# Shaping a nanobody against an SCP2 domain

How does a protein grip a surface that water already solvates well? The target here, an SCP2 sterol-binding domain-containing protein from Actinomycetota, presents strands and loops where acidic and basic side chains mingle with a few valines. A binder must make up for the water it displaces from them.

Target sequence: MTTGTSERRRSPAAAFFDDLAGRGCEPLLKNVSGTIRFDLDDGGRVEHWSVSIDEGDVAVSHSRARADAVIRLAKSTFEGMIGGRVNAMAATLRGELVAEGDLSLMTMFQRVFPGPAGT

Starting nanobody: QVQLVESGGGLVQAGGSLRLSCAASGSISSIDMMGWYRQAPGKQREVVATSYSEGNTNYADSVKGRFTISRDNDKNTVDLQMNNLKPEDTADYYCRAVIEGDDYYDEAYWGQGTQVTVSS

This is the structural model for those sequences.
Amino acid sequence: MTTGTSERRRSPAAAFFDDLAGRGCEPLLKNVSGTIRFDLDDGGRVEHWSVSIDEGDVAVSHSRARADAVIRLAKSTFEGMIGGRVNAMAATLRGELVAEGDLSLMTMFQRVFPGPAGT
Amino acid sequence: QVQLVESGGGLVQAGGSLRLSCAASGSISSIDMMGWYRQAPGKQREVVATSYSEGNTNYADSVKGRFTISRDNDKNTVDLQMNNLKPEDTADYYCRAVIEGDDYYDEAYWGQGTQVTVSS
């Protein structure tokens, strides 16, 4: 239950992860298991968002713990991706996204990002 | 509390080489990433190359095969060897370090920059 705190002013990135975790089960990830950590860089700090997936059941934490995949990118780029303005593959080819670890897990996770605007 | 000092910039002719160096000093716990970024006049700052503590490196597509990043964890330094320089490599080059913090955040620091000018 919200108490009128700063919840409505959360960054788009935080809202995305909170929403994902609040669903519990994400159908687009139903056959996906593993842990992905997103390191979001805002210029002054790097935020950690760890996403644990167990056959589509999603939990999110801020842990810096080891993950099966680690994705590093600017926070603004990530927010463009969740807003449908930035294509993840294109960002990777431009060197705007640094990915390590399980590439198939990363590919499957991108399903939760919206497609290009206007569709 | 953490200072990054770049050196090695200057004027060079196209096809030439330069080596940039950056040293981190101050209250340094553990450095996760050191890297080089650049900003040309009128453009946004962009990544050039990054080196992570586990030895992984990444390069912008525009510099692959020409630039090499190397890191010395004992000295807390990162170097960028720039070969076959082109006029489009002209920019202010900035060192960056990301230092381990808590579970929520790592802290990021920037150097003051060093100018590289590549003449045609």
């Amino acid at each position: 239950m919200t108490t009128g705190t700063s919840e409505r002013r959360r960054s788009p990135a935080a809202a995305f992860f909170d929403d994902l975790a609040g669903r519990g089960c994400e159908p687009l990830l139903k056959n996906v298991s593993g842990t992905i950590r997103f390191d979001l860089d805002d210029g002054g700090r790097v935020e950690h968002w760890s996403v644990s997936i167990d056959e589509g059941d999603v939990a999110v934490s801020h842990s810096r713990a080891r993950a099966d995949a680690v994705i590093r990118l600017a926070k603004s780029t990530f927010e463009g991706m969740i807003g449908g303005r930035v294509n993840a593959m294109a960002a990777t080819l431009r060197g705007e996204l640094v990915a390590e670890g399980d590439l198939s897990l990363m590919t499957m996770f991108q399903r939760v990002f919206p497609g290009p605007a206007g569709t | 509390q953490v200072q990054l000092v770049e050196s090695g910039g200057g004027l060079v002719q196209a096809g030439g080489s330069l080596r940039l160096s950056c040293a981190a000093s101050g209250s340094i716990s553990s450095i996760d990433m050191m890297g080089w970024y650049r900003q040309a006049p009128g453009k946004q700052r962009e990544v050039v190359a990054t080196s992570y503590s586990e030895g992984n490196t990444n390069y912008a597509d525009s510099v692959k095969g020409r630039f090499t990043i190397s890191r010395d964890n004992d000295k807390n330094t990162v170097d960028l060897q720039m070969n076959n320089l082109k006029p489009e490599d002209t920019a202010d080059y900035y060192c960056r370090a990301v230092i381990e913090g808590d579970d929520y955040y790592d802290e990021a620091y920037w150097g003051q920059g060093t100018q590289v000018t590549v003449s045609s």

All structures and binding effects here are computed predictions, and experiments might show otherwise. Every edit is made to the binder, whose residues are numbered sequentially rather than by an antibody scheme. Each design is built from the best design so far and compared with it.

## 1. Asn58 to His

The starting nanobody has no reliable pose, so the partners of its CDR2 residue Asn58 are unknown. Is Asn58 to His a gain, a loss or a wash?

A predicted wash. The binder still cannot be placed with confidence, and the starting design stays.

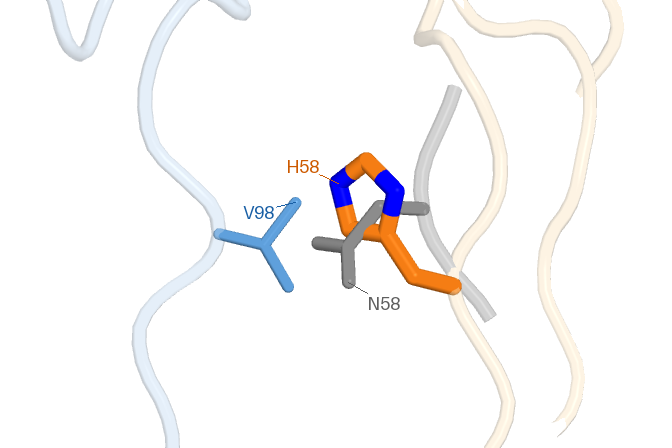
Asn58 to His near target Val98, with the old side chain gray, the new one orange and target residues blue. Each close-up shows one of several predicted models, with close polar atoms joined by dashes; the discussion ignores those that don't recur across predictions.

## 2. Met33 to Gln

Met33, in CDR1, likewise has no known partners. After Met33 to Gln, how well does the nanobody bind?

Better than before, by prediction, and the edit is kept. A pose emerges, with Gln33 just grazing target Val46 and Arg72. An amide may suit these charged surroundings better than a thioether, but such faint contacts do not explain the gain.

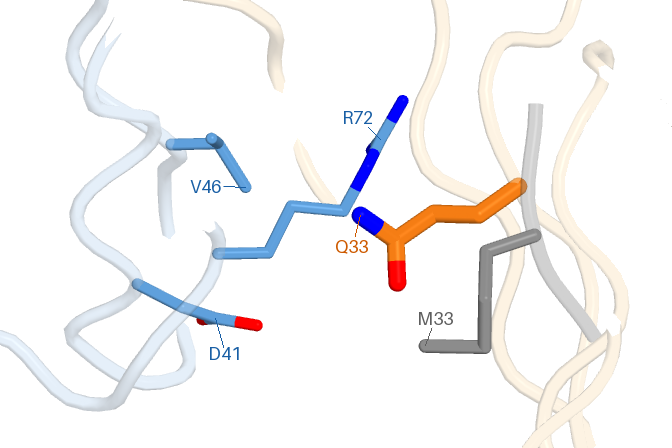
Met33 to Gln, with target Asp41, Val46 and Arg72.

## 3. Asn58 to His, with Gln33 present

Binder Asn58 now rests against target Val98. Is Asn58 to His expected to keep, gain or lose binding in this setting?

It is expected to gain, and His58 is carried forward. Histidine meets the same valine, perhaps covering it better with its flat ring. The edit made no clear difference earlier, which suggests that it pays only once the binder has a settled position.

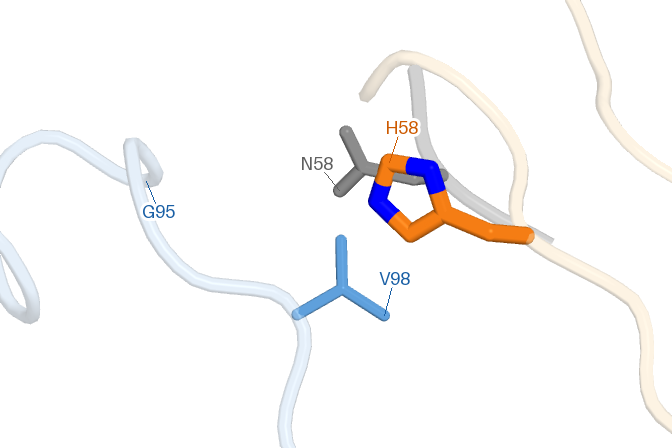
Asn58 to His, with target Gly95 and Val98.

## 4. Arg96 to Tyr and Tyr105 to Phe

In CDR3, Arg96 forms a salt bridge with target Asp41 and a hydrogen bond to the backbone of target Gly43. Binder Tyr105 lies against target Arg45 and Glu47. Are Arg96 to Tyr and Tyr105 to Phe together likely to harm binding?

Yes, the predicted harm is large, and both are dropped. No reliable pose remains. Losing arginine's charge is a plausible cause, but its effect cannot be separated from losing the hydroxyl at 105.

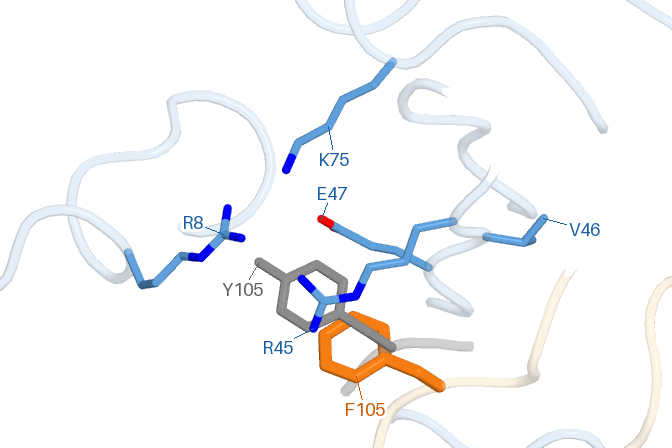
Tyr105 to Phe, with target Arg8, Arg45, Val46, Glu47 and Lys75.

## 5. Glu54 to Ser

Glu54, in CDR2, makes salt bridges with target Arg37 and Arg72 but also sits near the negative charge of target Glu100. Glu54 to Ser: gain, loss or wash?

A computed gain, and this becomes the best design so far. Ser54 hydrogen-bonds to target Glu100. Turning a repulsion into a hydrogen bond apparently outweighs the salt bridges given up.

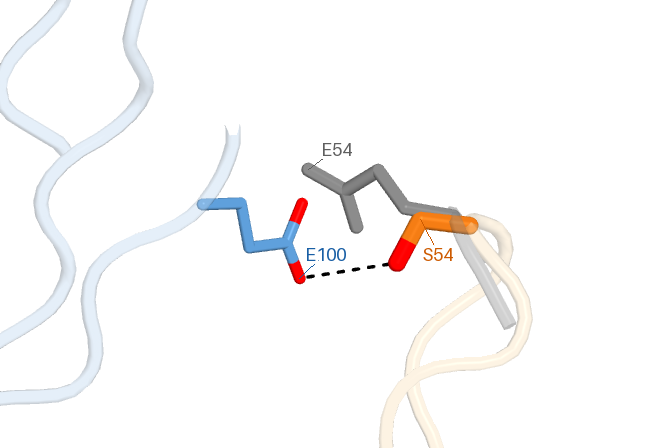
Glu54 to Ser beside target Glu100, with the old binder laid onto the new pose.

## 6. Gly101 to Asp

The backbone of Gly101, in CDR3, hydrogen-bonds to target Arg64. How well does the nanobody bind after Gly101 to Asp?

About as well as before, by prediction, so glycine stays. Asp101 only brushes target Arg64, while the backbone of binder Tyr105 gains a hydrogen bond to that arginine. The loop seems to trade one bond for another without gaining a salt bridge.

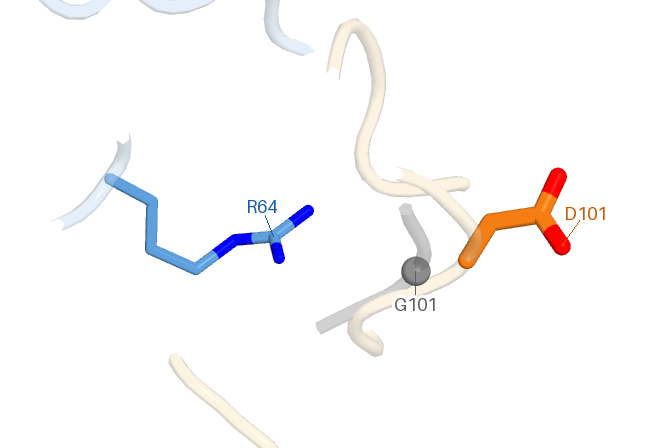
Gly101 to Asp, with target Arg64.

## 7. Tyr52 to Asp

Tyr52, in CDR2, leans on target Arg72 and Val98. Should we expect Tyr52 to Asp to keep, gain or lose binding?

A large loss is predicted, and tyrosine stays. Asp52 forms a salt bridge with target Arg72 but brings its charge close to target Glu100. Meanwhile binder Asp32 loses its bridge to that arginine, and binder Ser54 its hydrogen bond to that glutamate. The new ion pair probably cannot repay these losses and the missing ring.

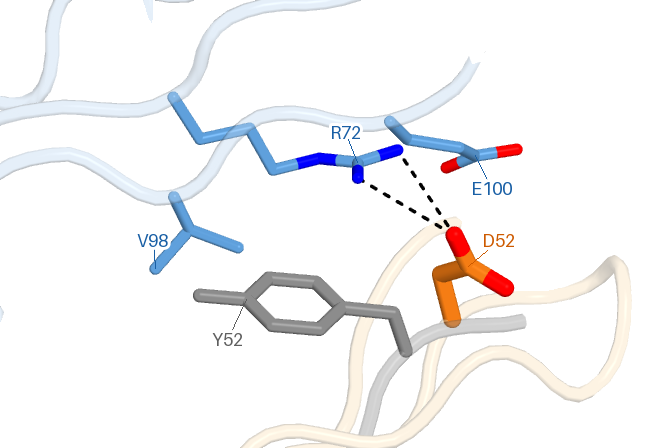
Tyr52 to Asp, with target Arg72, Val98 and Glu100.

## 8. Tyr104 to Phe

Tyr104, in CDR3, shares a backbone hydrogen bond with target His48 and rests on target His62. Is Tyr104 to Phe likely to be harmful?

No, it is predicted to be neutral, and it is not adopted. Phe104 keeps these contacts and also meets target Glu47 and Trp49. The hydroxyl appears to contribute little.

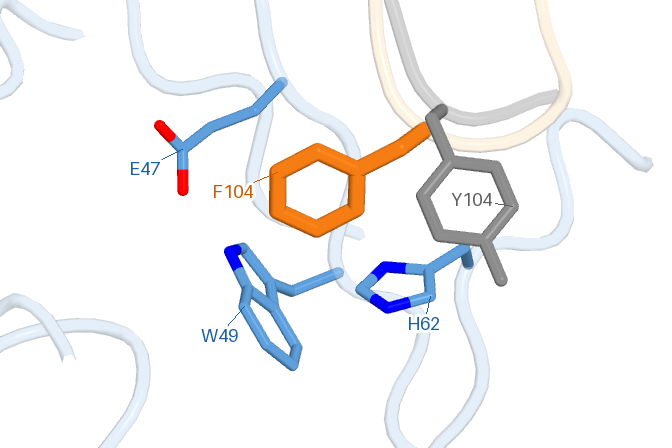
Tyr104 to Phe, with target Glu47, Trp49 and His62.

## 9. Asp106 to Ile

Asp106, in CDR3, pairs its backbone with that of target Val46, hydrogen-bonds to target His48 and forms a salt bridge with target Arg64. Is Asp106 to Ile a gain, a loss or a wash?

A large predicted loss, so the edit is discarded. The binder no longer has a convincing placement. Isoleucine's hydrocarbon side chain cannot replace the carboxylate's polar bonds, which probably help hold the backbones together.

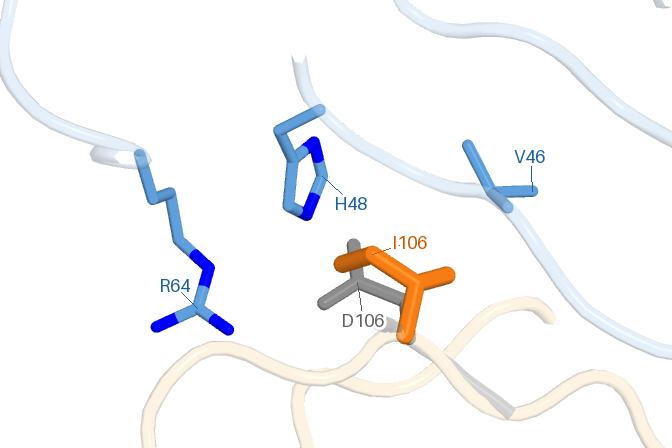
Asp106 to Ile, laid onto the earlier design's pose, with target Val46, His48 and Arg64.

## 10. Asp103 to Leu

Asp103, in CDR3, only skims target His48, His62 and Arg64. After Asp103 to Leu, how does binding compare?

It is modelled as about the same, and the edit is left behind. Leu103 lightly touches target His62 and Arg64. Binder Tyr104 now reaches target Arg8, and the backbone of binder Tyr105 bonds to target Arg64, without evident benefit. Position 103 seems too peripheral for its charge to matter much.

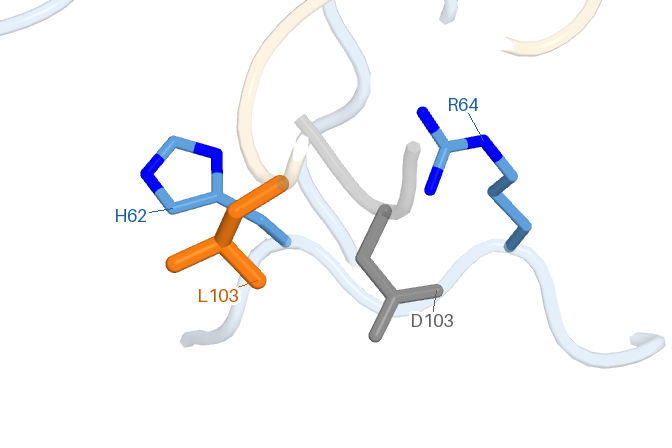
Asp103 to Leu, with target His62 and Arg64.

## 11. Ala108 to Leu

Ala108, in CDR3, sits against target Gly44, their backbones joined by a hydrogen bond. Is Ala108 to Leu expected to keep, gain or lose binding?

It is expected to lose a great deal, and alanine stays. The pose becomes uncertain. Leucine may be too bulky for a place where the backbones approach so closely.

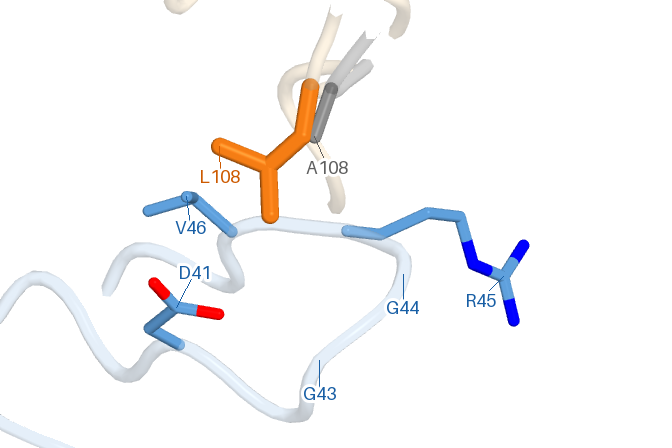
Ala108 to Leu, with target Asp41, Gly43, Gly44, Arg45 and Val46.

## 12. Asp103 to Thr and Asp106 to Glu

Binder Asp103 grazes target His48, His62 and Arg64, while binder Asp106 bonds to target Val46, His48 and Arg64. Is combining Asp103 to Thr with Asp106 to Glu likely to be harmful?

Yes, predicted binding falls, and the pair is rejected. Thr103 makes only faint contacts. Glu106 keeps the backbone bond and salt bridge, but touches target His48 without a hydrogen bond. Binder Asp32 also loses its bridge to target Arg72, and binder Glu100 its packing against target Arg64. The longer acid may shift the fit, though neither edit is isolated here.

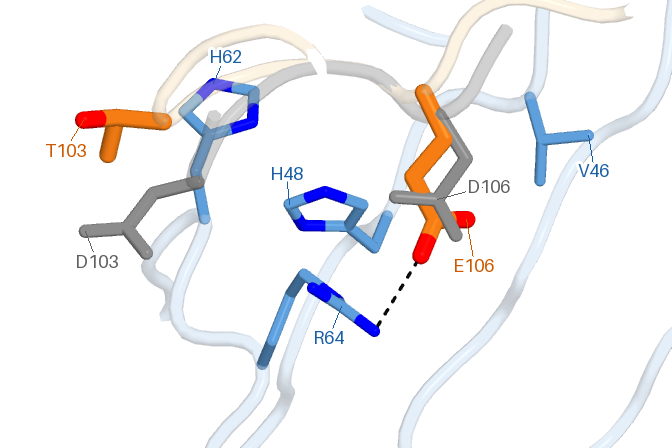
Asp106 to Glu and Asp103 to Thr, with target Val46, His48, His62 and Arg64.

## 13. Asp106 to Thr

Asp106 to Thr puts a small, neutral, polar side chain where the binder's aspartate engages target Val46, His48 and Arg64. Gain, loss or wash?

A large computed loss, so Asp106 remains. No dependable pose is found. Taken with isoleucine and glutamate, this suggests that the position needs a negative charge, probably at aspartate's reach.

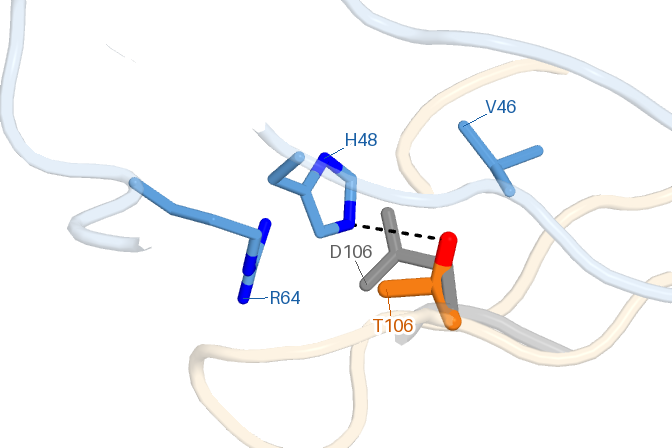
Asp106 to Thr, with target Val46, His48 and Arg64.

## 14. Arg96 to Asn and Ala108 to Ser

Binder Arg96 bonds to target Asp41 and Gly43, and binder Ala108 to target Gly44. After Arg96 to Asn and Ala108 to Ser, how well does the nanobody bind?

Far less well, by prediction, and neither edit is kept. The binder cannot be placed reliably. Asparagine lacks arginine's length and charge, and serine adds a hydroxyl at a close contact, so either could be responsible.

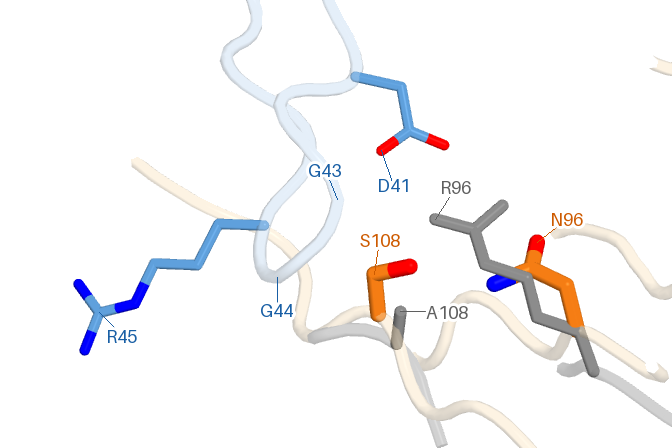
Ala108 to Ser and Arg96 to Asn, with target Asp41, Gly43, Gly44 and Arg45.

## 15. Asp102 to Ser and Asp103 to Thr

In CDR3, the backbone of Asp102 hydrogen-bonds to target Arg64, and Asp103 brushes target His48, His62 and Arg64. Should Asp102 to Ser with Asp103 to Thr keep, gain or lose binding?

A gain is expected, and both edits are carried forward. The contacts are essentially unchanged and do not explain it. Removing neighboring negative charges may ease repulsion within this acidic loop, but neither edit can be credited alone.

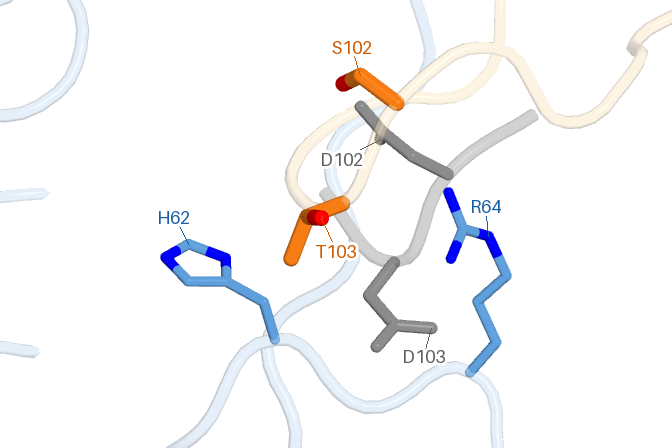
Asp103 to Thr and Asp102 to Ser, with target His62 and Arg64.

## 16. His58 to Asn and Glu107 to Leu

Binder His58 rests on target Val98, while Glu107, in CDR3, lies along target Arg45 and forms a salt bridge with it. Are His58 to Asn and Glu107 to Leu likely to harm binding?

Yes, predicted binding weakens, and both are dropped. Asn58 still meets the valine, but Leu107 scarcely reaches target Gly44 and Arg45. The lost salt bridge and the reversal of an earlier gain may both contribute.

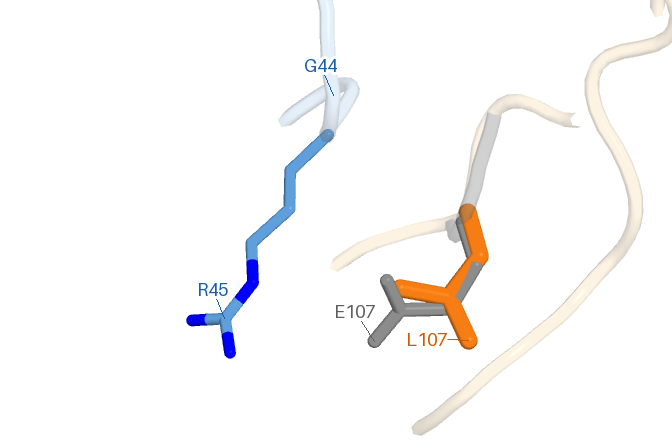
Glu107 to Leu, with target Gly44 and Arg45.

## 17. Val98 to Ala

The binder's own Val98, in CDR3, nestles against target Val46. Is Val98 to Ala a gain, a loss or a wash?

A large predicted loss, and valine stays. No trustworthy pose survives. Alanine is probably too short to maintain this hydrophobic contact, although valine may also support the loop's shape.

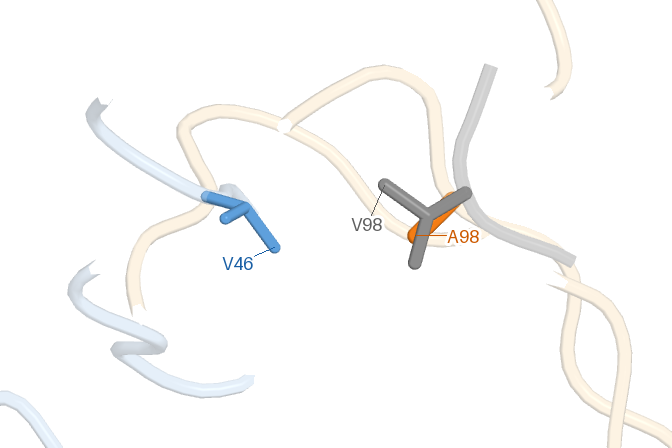
Binder Val98 to Ala, laid onto the earlier design's pose, with target Val46.

## What this target wants from a binder

The best design overall is design 15, carrying Met33 to Gln, Glu54 to Ser, Asn58 to His, Asp102 to Ser and Asp103 to Thr. It is predicted to bind far better than the start, with moderate confidence in its interface.

Final sequence: QVQLVESGGGLVQAGGSLRLSCAASGSISSIDQMGWYRQAPGKQREVVATSYSSGNTHYADSVKGRFTISRDNDKNTVDLQMNNLKPEDTADYYCRAVIEGSTYYDEAYWGQGTQVTVSS

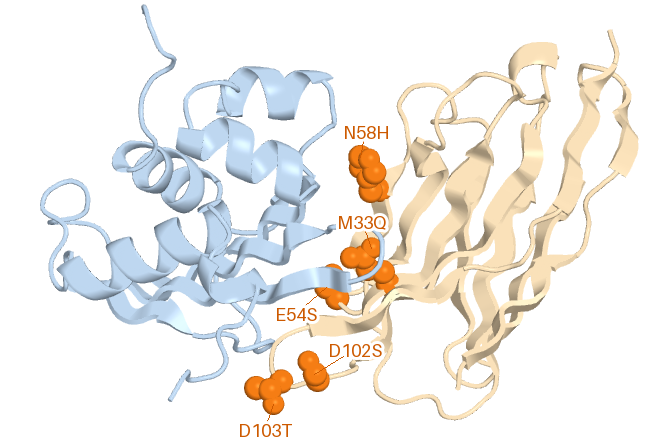
The final complex, with the target pale blue, the binder pale orange and side chains that differ from the start as orange spheres.

The predictions favor a CDR3 that pairs its backbone with target Gly44 and Val46. On the binder, they favor a short acid at 106, a small residue at 108 and valine's hydrophobic bulk at 98. They also support keeping Arg96 opposite target Asp41 and Glu107 opposite target Arg45, though that evidence comes only from paired edits. Binder position 104 accepts tyrosine or phenylalanine, and small, neutral, polar residues are favored jointly at 102 and 103.

In CDR2, the predictions favor rings at 52 and 58 against target Val98, and a neutral hydrogen-bond donor at 54 facing target Glu100. In CDR1 they prefer glutamine to methionine at 33, for unclear reasons.

They argue against acids near target Glu100, extra bulk at binder position 108, trimming binder Val98 and removing the charge from binder Asp106. On this mixed surface, judge each salt bridge by the neighboring charges and by the packing it replaces.